Reshaping a minibinder against Nocardia RNA polymerase subunit beta

A tryptophan set among proline-rich loops marks this site on DNA-directed RNA polymerase subunit beta from Nocardia. The target sequence may represent a single domain, and the binder was a 67-residue miniprotein. All structures and binding effects described here were computed rather than measured.

Target sequence: MGRIVARCGPVWAITMPAVLGHAVKVWMQNGGYKLGPILSHPRSKRWTFIIRPDVPDDVPLFAEMFRFNVSIMRDGATIGLPGPADRGTAFRAWIVRPDSHVRPSGWVIVRAIRDIAAAKRAHRRRAMAYA

Starting binder: QEFPFEFYISKKNSGLTAKQLAILMGIYLENVEVLMEKKGYSKKEFEKYKKEFEKYKKEKIKEYEKQ

Structure prediction before any mutation:
């Protein structure tokens, strides 16, 4: 436990599986939404999107997101940033660095996740219909 | 303190320029403003916190640039 990283106390974020994170990033870019900073944690295969602090305390929403292995991290959460122990091939790195104060609404990311899931369901239905 | 000033970032390990670090610290401060408002702090209390945070940020960025 010799890892020391920045403690960003009230930094709000949404963390998700890396494959979903890549799909969300592409979805946002295609939709003309600006990205905020994005961190990768390769060992757990997760991406963390830094967001505006605009997601309410909404248990049904959290449960819905949890079904996609998505966690909404609100005030009081600690986000591990790249630090002295993050060397070699399997440590945290920036996918998108903080080059401006711009951060997406958490609702944009929730919408992206919902749309990606809906598109996957529609694809499966079409594949089954032609099989 | 509810919103401590604890930024331990090494230039070698962070993958950030000093400018990017300053932006990240600014994002933190923006979030503190929103959270203080939600918790019932006055704007005056936030402005006092902001003044102290800006002094801390200036010193931290200076330290970072020397690395």
């Amino acid at each position: 436990m010799g890892r020391i990283v920045a403690r960003c106390g009230p930094v709000w974020a949404i963390t998700m599986p890396a494959v979903l994170g890549h799909a969300v990033k592409v979805w946002m870019q295609n939709g003309g939404y600006k990205l905020g900073p994005i961190l990768s944690h390769p060992r757990s295969k997760r991406w963390t999107f830094i967001i505006r602090p605009d997601v309410p305390d909404d248990v049904p929403l959290f449960a819905e997101m949890f079904r996609f292995n998505v966690s909404i991290m609100r005030d009081g959460a600690t986000i591990g940033l790249p630090g002295p122990a993050d060397r070699g091939t399997a440590f945290r790195a920036w996918i998108v660095r903080p080059d401006s104060h711009v951060r997406p609404s958490g609702w944009v990311i929730v919408r992206a996740i919902r749309d990606i899931a809906a598109a996957k369901r529609a694809h499966r239905r079409r594949a089954m219909a032609y099989a | 303190q509810e919103f401590p000033f604890e930024f331990y970032i090494s230039k070698k390990n962070s993958g950030l320029t000093a400018k990017q670090l300053a932006i990240l610290m600014g994002i933190y401060l923006e979030n503190v403003e929103v959270l203080m408002e939600k918790k019932g702090y006055s704007k005056k209390e936030f402005e006092k916190y902001k003044k102290e945070f800006e002094k801390y940020k200036k010193e931290k960025i200076k330290e970072y640039e020397k690395q």

The binder's opening loop reached target residues including P10, L81 and W94, while its first helix ran past P98, H101, R103 and P53. Each round made swaps in the reference, the best binder so far, and was judged against it.

1. G15K and Q20L changed a loop glycine whose backbone hydrogen-bonded to target R97 and a helix glutamine that lay against R97 and P98 and hydrogen-bonded to D99. Predicted binding was greatly reduced. No reliable complex emerged, but leucine cannot make glutamine's side-chain bond, and lysine may have strained the loop.

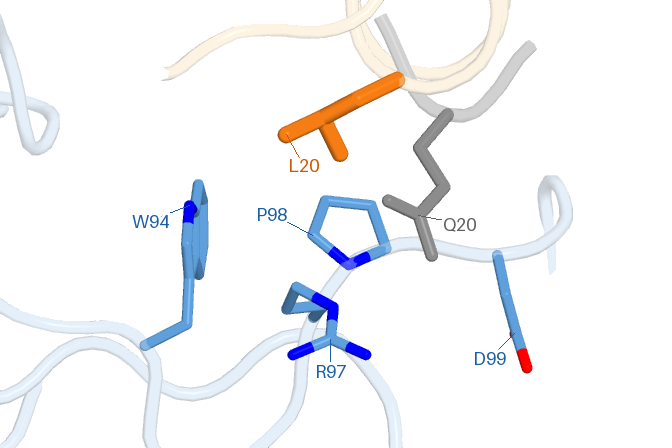
Q20L beside target W94, R97, P98 and D99, with the old side chain gray, the new one orange and target residues blue. Throughout, dashed lines are the polar contacts of just the one model drawn; some don't hold up in repeat predictions, and the text doesn't count them.

2. I23W, N31Y and V32W enlarged three helix residues. I23 had covered target P98 through H101, N31 had hydrogen-bonded to R103 and the P10 backbone, and V32 had touched P10. The design ranked far lower. Its placement was uncertain; the aromatic rings may have been too bulky.

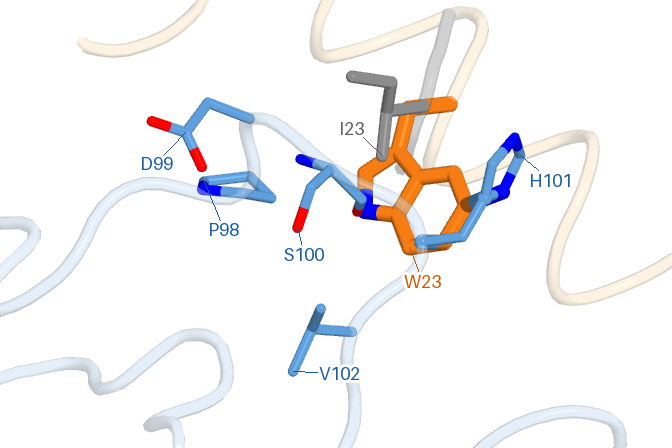
I23W beside target P98, D99, S100 and H101.

3. F3L, I27E and L35F replaced residues resting, respectively, on target P10, on H101 and R103, and on P10, W12 and D75. The modelled interface deteriorated sharply. Glutamate might have paired with target R103, but no dependable pose was available to explain the result.

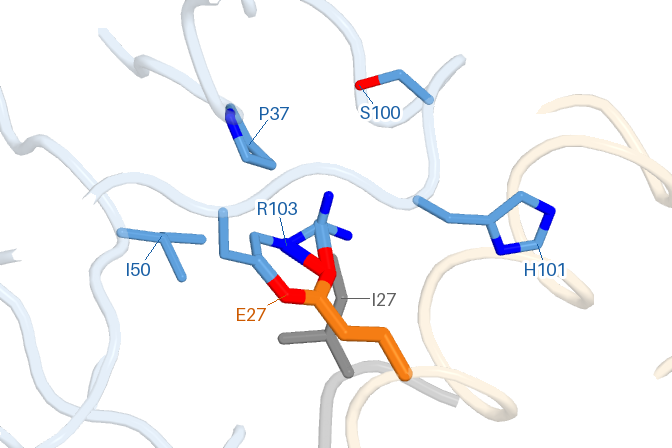
I27E near target P37, I50, H101 and R103.

4. L16T and I23S put small hydroxyl side chains where leucine had touched target W94 and P98 and isoleucine had covered P98 through H101. Predicted binding was essentially unchanged, and the reference stayed. Binder T16 hydrogen-bonded to target W94 and S23 to the P98 backbone, while binder L24 reached that proline. Lost backbone bonds from binder S14 and G15 may have offset these gains.

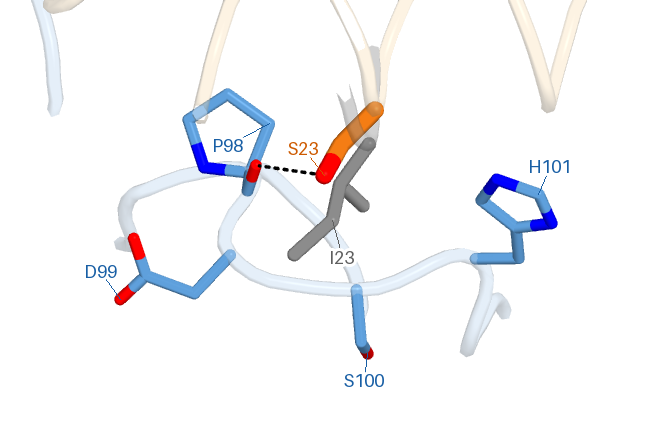
I23S beside target P98, D99, S100 and H101.

5. F3W, I23L and L35V kept three positions hydrophobic but reshaped them. F3 and L35 had shared target P10, and I23 had lain along P98 through H101. The design ranked lower, with no trustworthy pose. Greasy character alone seemed insufficient at one or more of these positions.

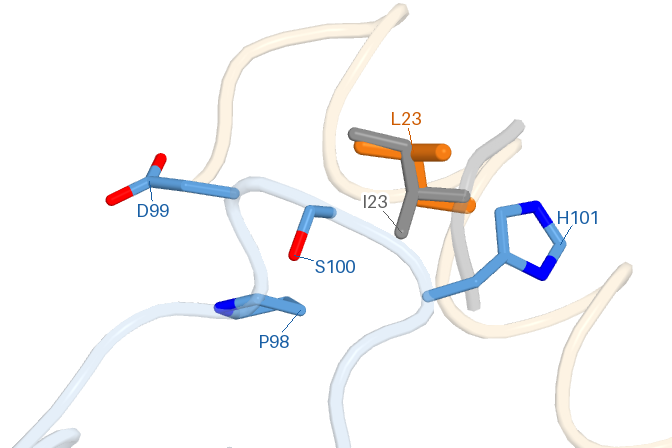
I23L beside target P98, D99, S100 and H101.

6. I23T and E30D trimmed the isoleucine over target P98 through H101 and a glutamate that hydrogen-bonded to H101 and formed a salt bridge with R103. The modelled interface improved, and this design became the reference. Binder T23 touched target P98 and S100, and D30 kept the H101 bond without the bridge. Binder L24 again reached target P98, suggesting that a smaller residue 23 let the helix settle closer, though neither swap was tested alone.

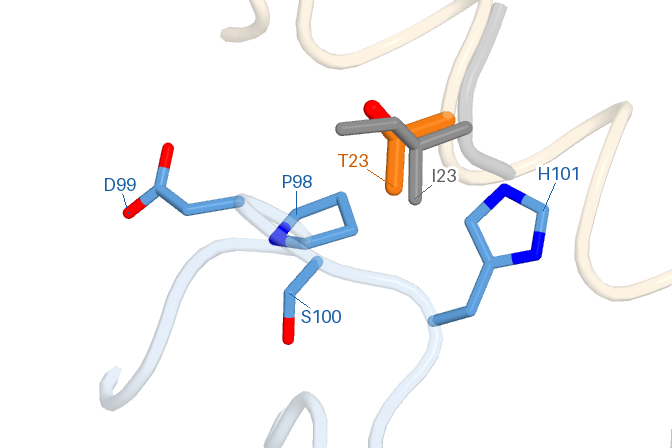
I23T beside target P98, D99, S100 and H101.

7. S14M, G15M and G26Q lengthened a serine whose backbone bonded to target W94, a glycine grazing W94 and R97, and a glycine skimming H101. Together they were predicted to weaken binding greatly. The binder could not be placed reliably. As in round 1, its loop may have needed glycine's flexibility.

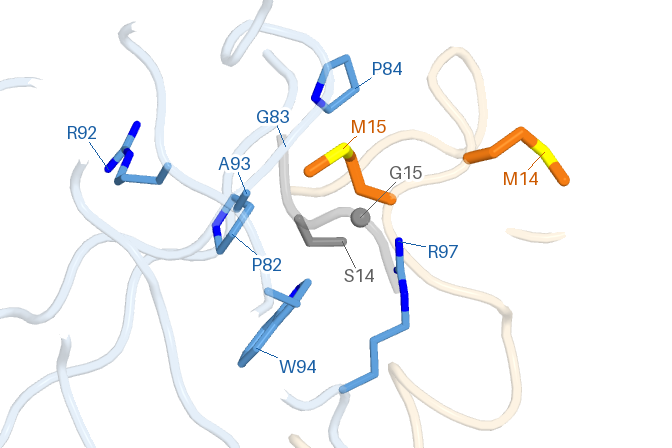
G15M and S14M near target P84, W94 and R97.

8. Y8F, I9E and L16Y altered the loop, where Y8 had brushed target I4 and V5, I9 had brushed I4 and L81, and L16 had rested on W94 and P98. Predicted binding fell steeply, leaving no credible pose. A charge beside target L81 or a large ring beside W94 could have been responsible.

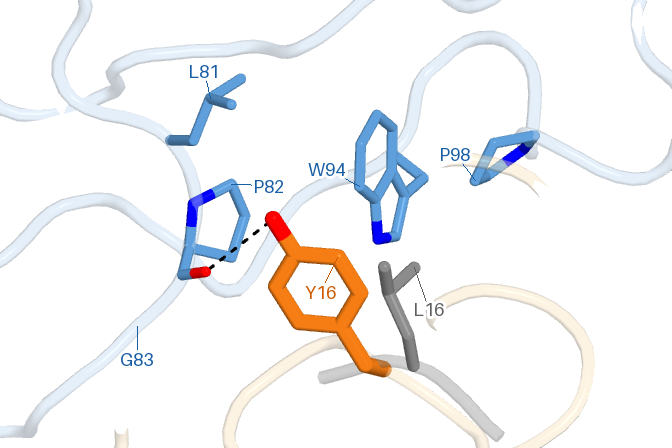
L16Y near target L81, W94 and P98.

9. F3E, Y8F and S14R changed the ring on target P10, the tyrosine near I4 and V5, and the serine bonded to W94. The modelled interface deteriorated. The binder shifted and none of the new residues held a lasting contact, so lost loop anchoring was a plausible cause.

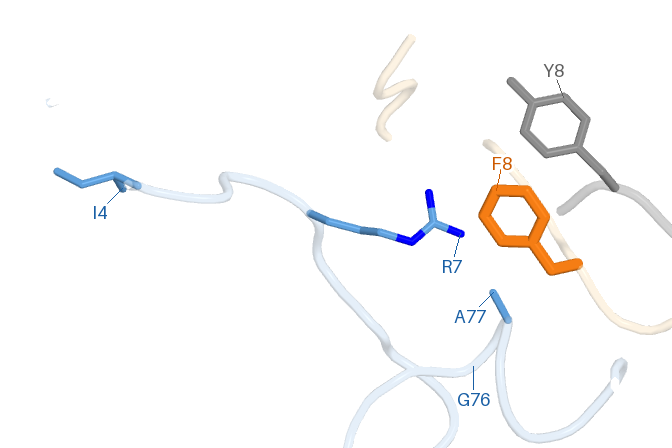
Y8F near target I4, R7, G76 and A77.

10. I9V and Y28R replaced an isoleucine grazing target I4 and L81 and a tyrosine lying on P10 and V11. The design ranked lower. Binder V9 lost touch with the target, while R28 took over the tyrosine's contacts without finding a charged partner, perhaps leaving its charge uncompensated.

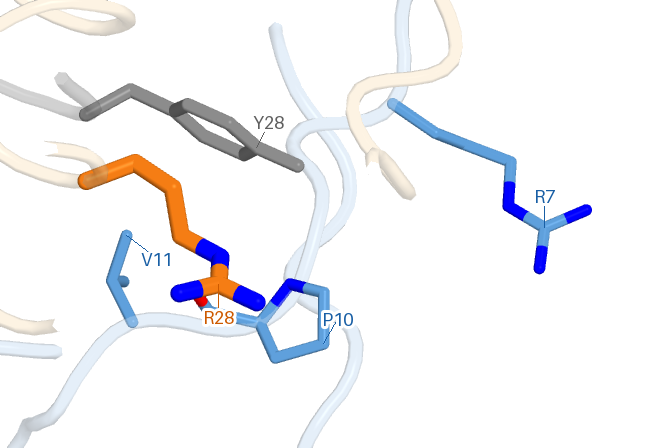
Y28R near target R7, P10 and V11.

11. L24M and G26Y changed the leucine on target P98 and the glycine near H101. Predicted binding was reduced. Yet binder M24 still met target P98, Y26 lay against H101, and binder I27 reached target P37. These contacts did not explain the decline.

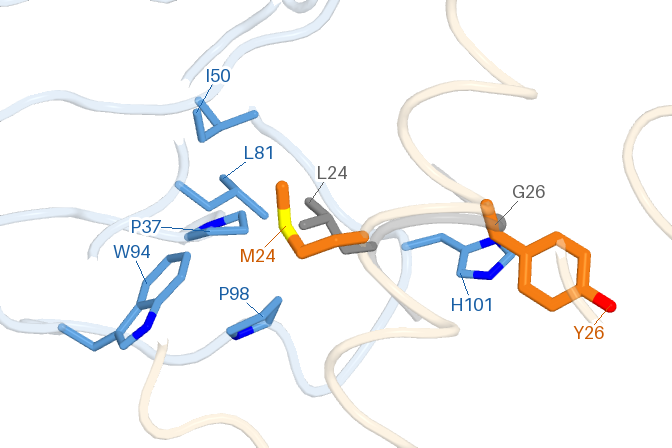
L24M and G26Y near target P37, W94, P98 and H101.

12. N13D, T23I and G26A replaced an asparagine skimming target P82 through P84, the threonine on P98 and S100, and the glycine near H101. The design ranked far lower. Binder D13 touched target G83 and P84, and A26 made no stable contact. With isoleucine restored, binder L24 lost target P98, consistent with crowding at position 23, although the other swaps could have contributed.

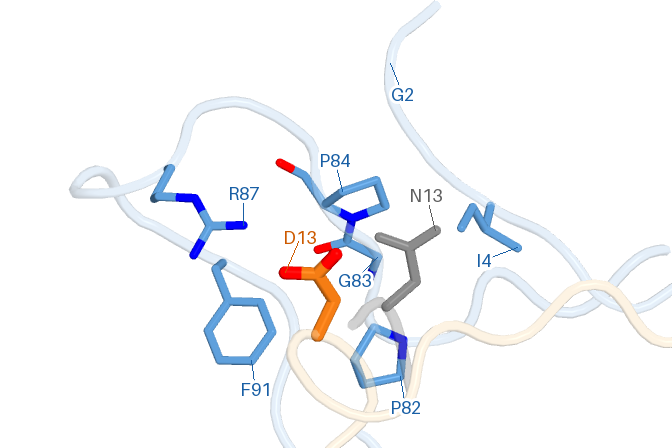
N13D near target P82, G83, P84 and R87.

13. E6D, G26E and V34S altered a glutamate salt-bridged to target R7, the glycine near H101, and a valine on P53. The modelled interface deteriorated greatly. Binder D6 and S34 only grazed their former partners, probably being too short. That apparently outweighed a contact from binder E26 to target H101 and a bridge from binder D30 to target R103.

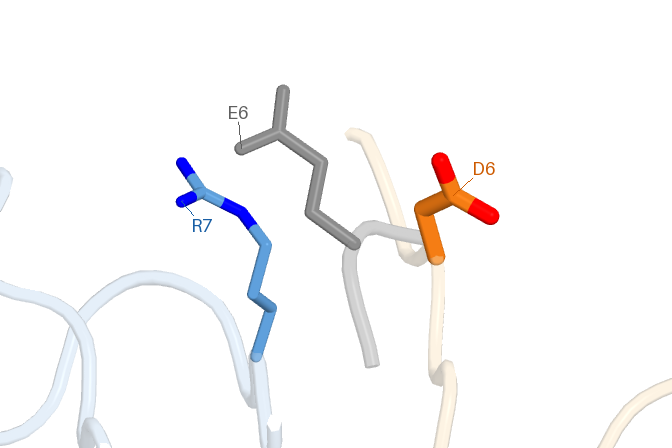
E6D beside target R7.

14. Y8N, Y28R and N31D replaced the tyrosine near target I4 and V5, the tyrosine on P10 and V11, and an asparagine that touched P53 and hydrogen-bonded to R103 and the P10 backbone. The swaps were predicted to strengthen binding greatly, and all entered the reference. In a shifted pose, binder R28 bonded to the target's P10 backbone and formed a salt bridge with D75, while binder D31 bridged to target R103. Binder F7 gained target P10, V32 left it, and N8 held no contact. Complementary charges probably helped, but round 10 suggested that the arginine depended on its context.

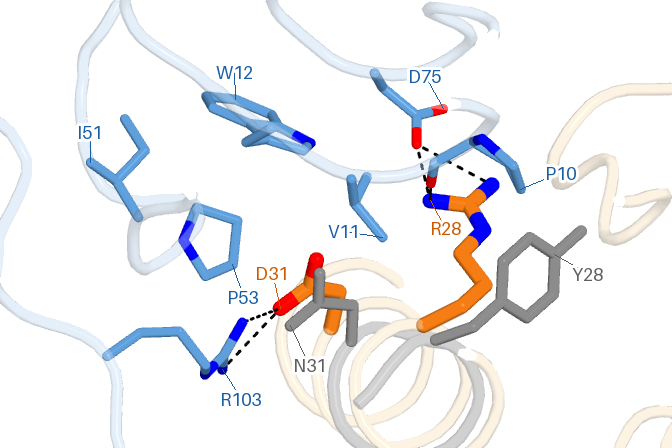
N31D and Y28R near target P10, P53, D75 and R103.

15. N13S and R28Y changed the asparagine on target G83 and the arginine bonded to P10 and D75. Predicted binding was greatly reduced. Binder S13 kept target G83, but Y28 merely lay on P10 and V11, the pose moved, and binder F7 left the proline. Losing the arginine's polar bonds was the likelier cause.

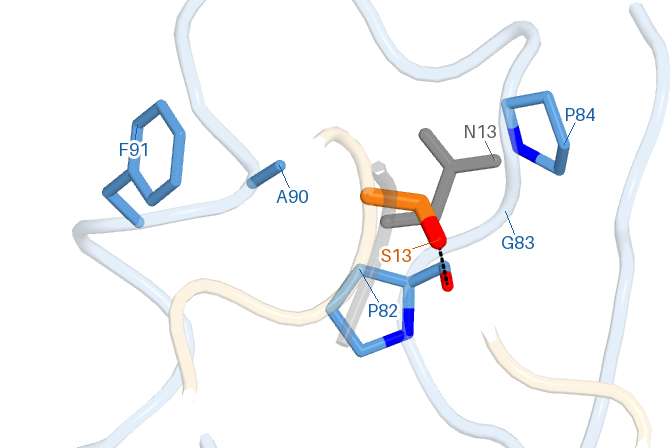
N13S near target P82, G83, P84 and F91.

16. L24I and L35Y replaced the leucines on target P98 and on W12 and P53. The design ranked far lower. Binder I24 retained its contact, while Y35, in a shifted pose, met target P10 and hydrogen-bonded to D75. That bond seemingly did not repay the loss of hydrophobic packing against W12 and P53.

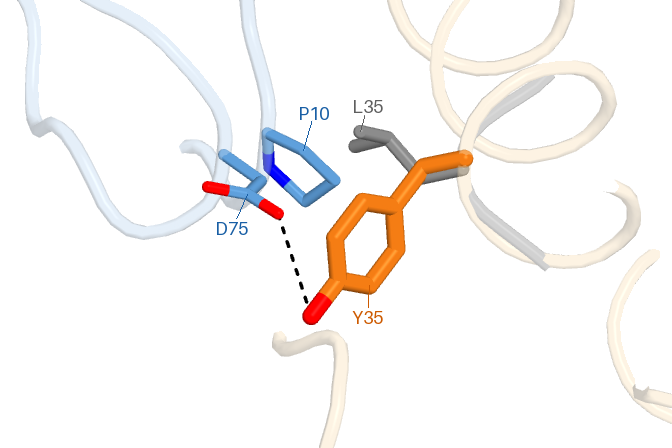
L35Y near target P10 and D75, with the old binder laid onto the new pose.

17. I9V and D30P changed the isoleucine on target L81 and the aspartate bonded to H101. The modelled interface deteriorated severely. Neither new residue kept a contact, the binder moved, and its R28 lost the bonds to target P10 and D75. Proline lacks a backbone hydrogen-bond donor and may have distorted the helix.

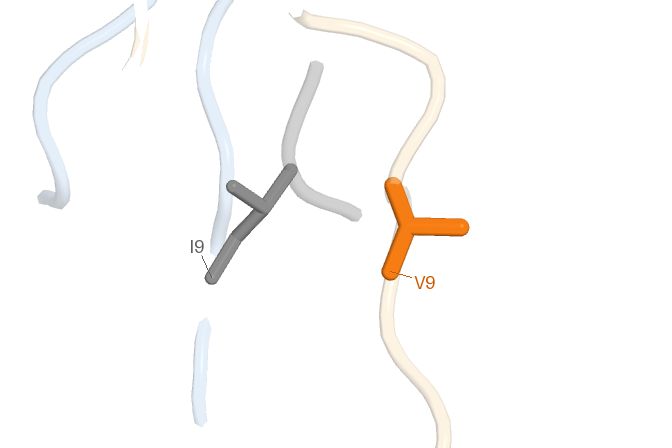
I9V, with the old binder laid onto the new pose and no target residue close enough to draw.

18. E2D and L35F replaced a glutamate brushing target D75 and the leucine on W12 and P53. This pair was predicted to weaken binding greatly. Binder D2 made no lasting contact, and F35 moved to target P10 and D75 as binder F7 and R28 lost P10. As in round 16, a ring at position 35 appeared to displace the binder.

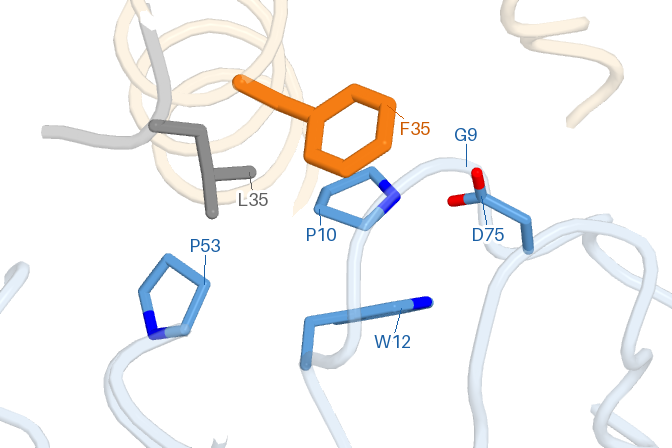
L35F near target P10, W12, P53 and D75.

The best design came from round 14 and carried Y8N, I23T, Y28R, E30D and N31D. It ranked far higher than the start, with a confidently predicted interface.

Final binder: QEFPFEFNISKKNSGLTAKQLATLMGIRLDDVEVLMEKKGYSKKEFEKYKKEFEKYKKEKIKEYEKQ

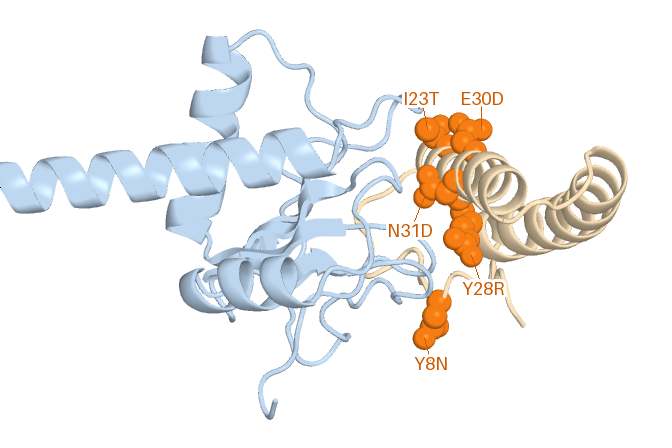
The final complex, with the target pale blue, the binder pale orange and side chains differing from the start as orange spheres.

The predictions favored a helix offering complementary charges: binder R28 toward target D75 and the P10 backbone, and binder D31 toward target R103. Around these, they favored a small threonine at binder position 23, aspartate at 30 for target H101, and glutamine at 20 for target D99. Aliphatic side chains supplied the packing, with binder L16 and L24 on target P98, I27 on H101 and R103, V34 on P53, and L35 on W12 and P53. In the binder's loop, F7 covered target P10, I9 met L81, and the backbones of S14 and G15 bonded to W94 and R97.

Because swaps always came in groups, individual preferences remained inferences. The predictions argued against aromatic rings at binder position 35, large residues at 23, proline at 30, shortening I9, and replacing G15 or G26.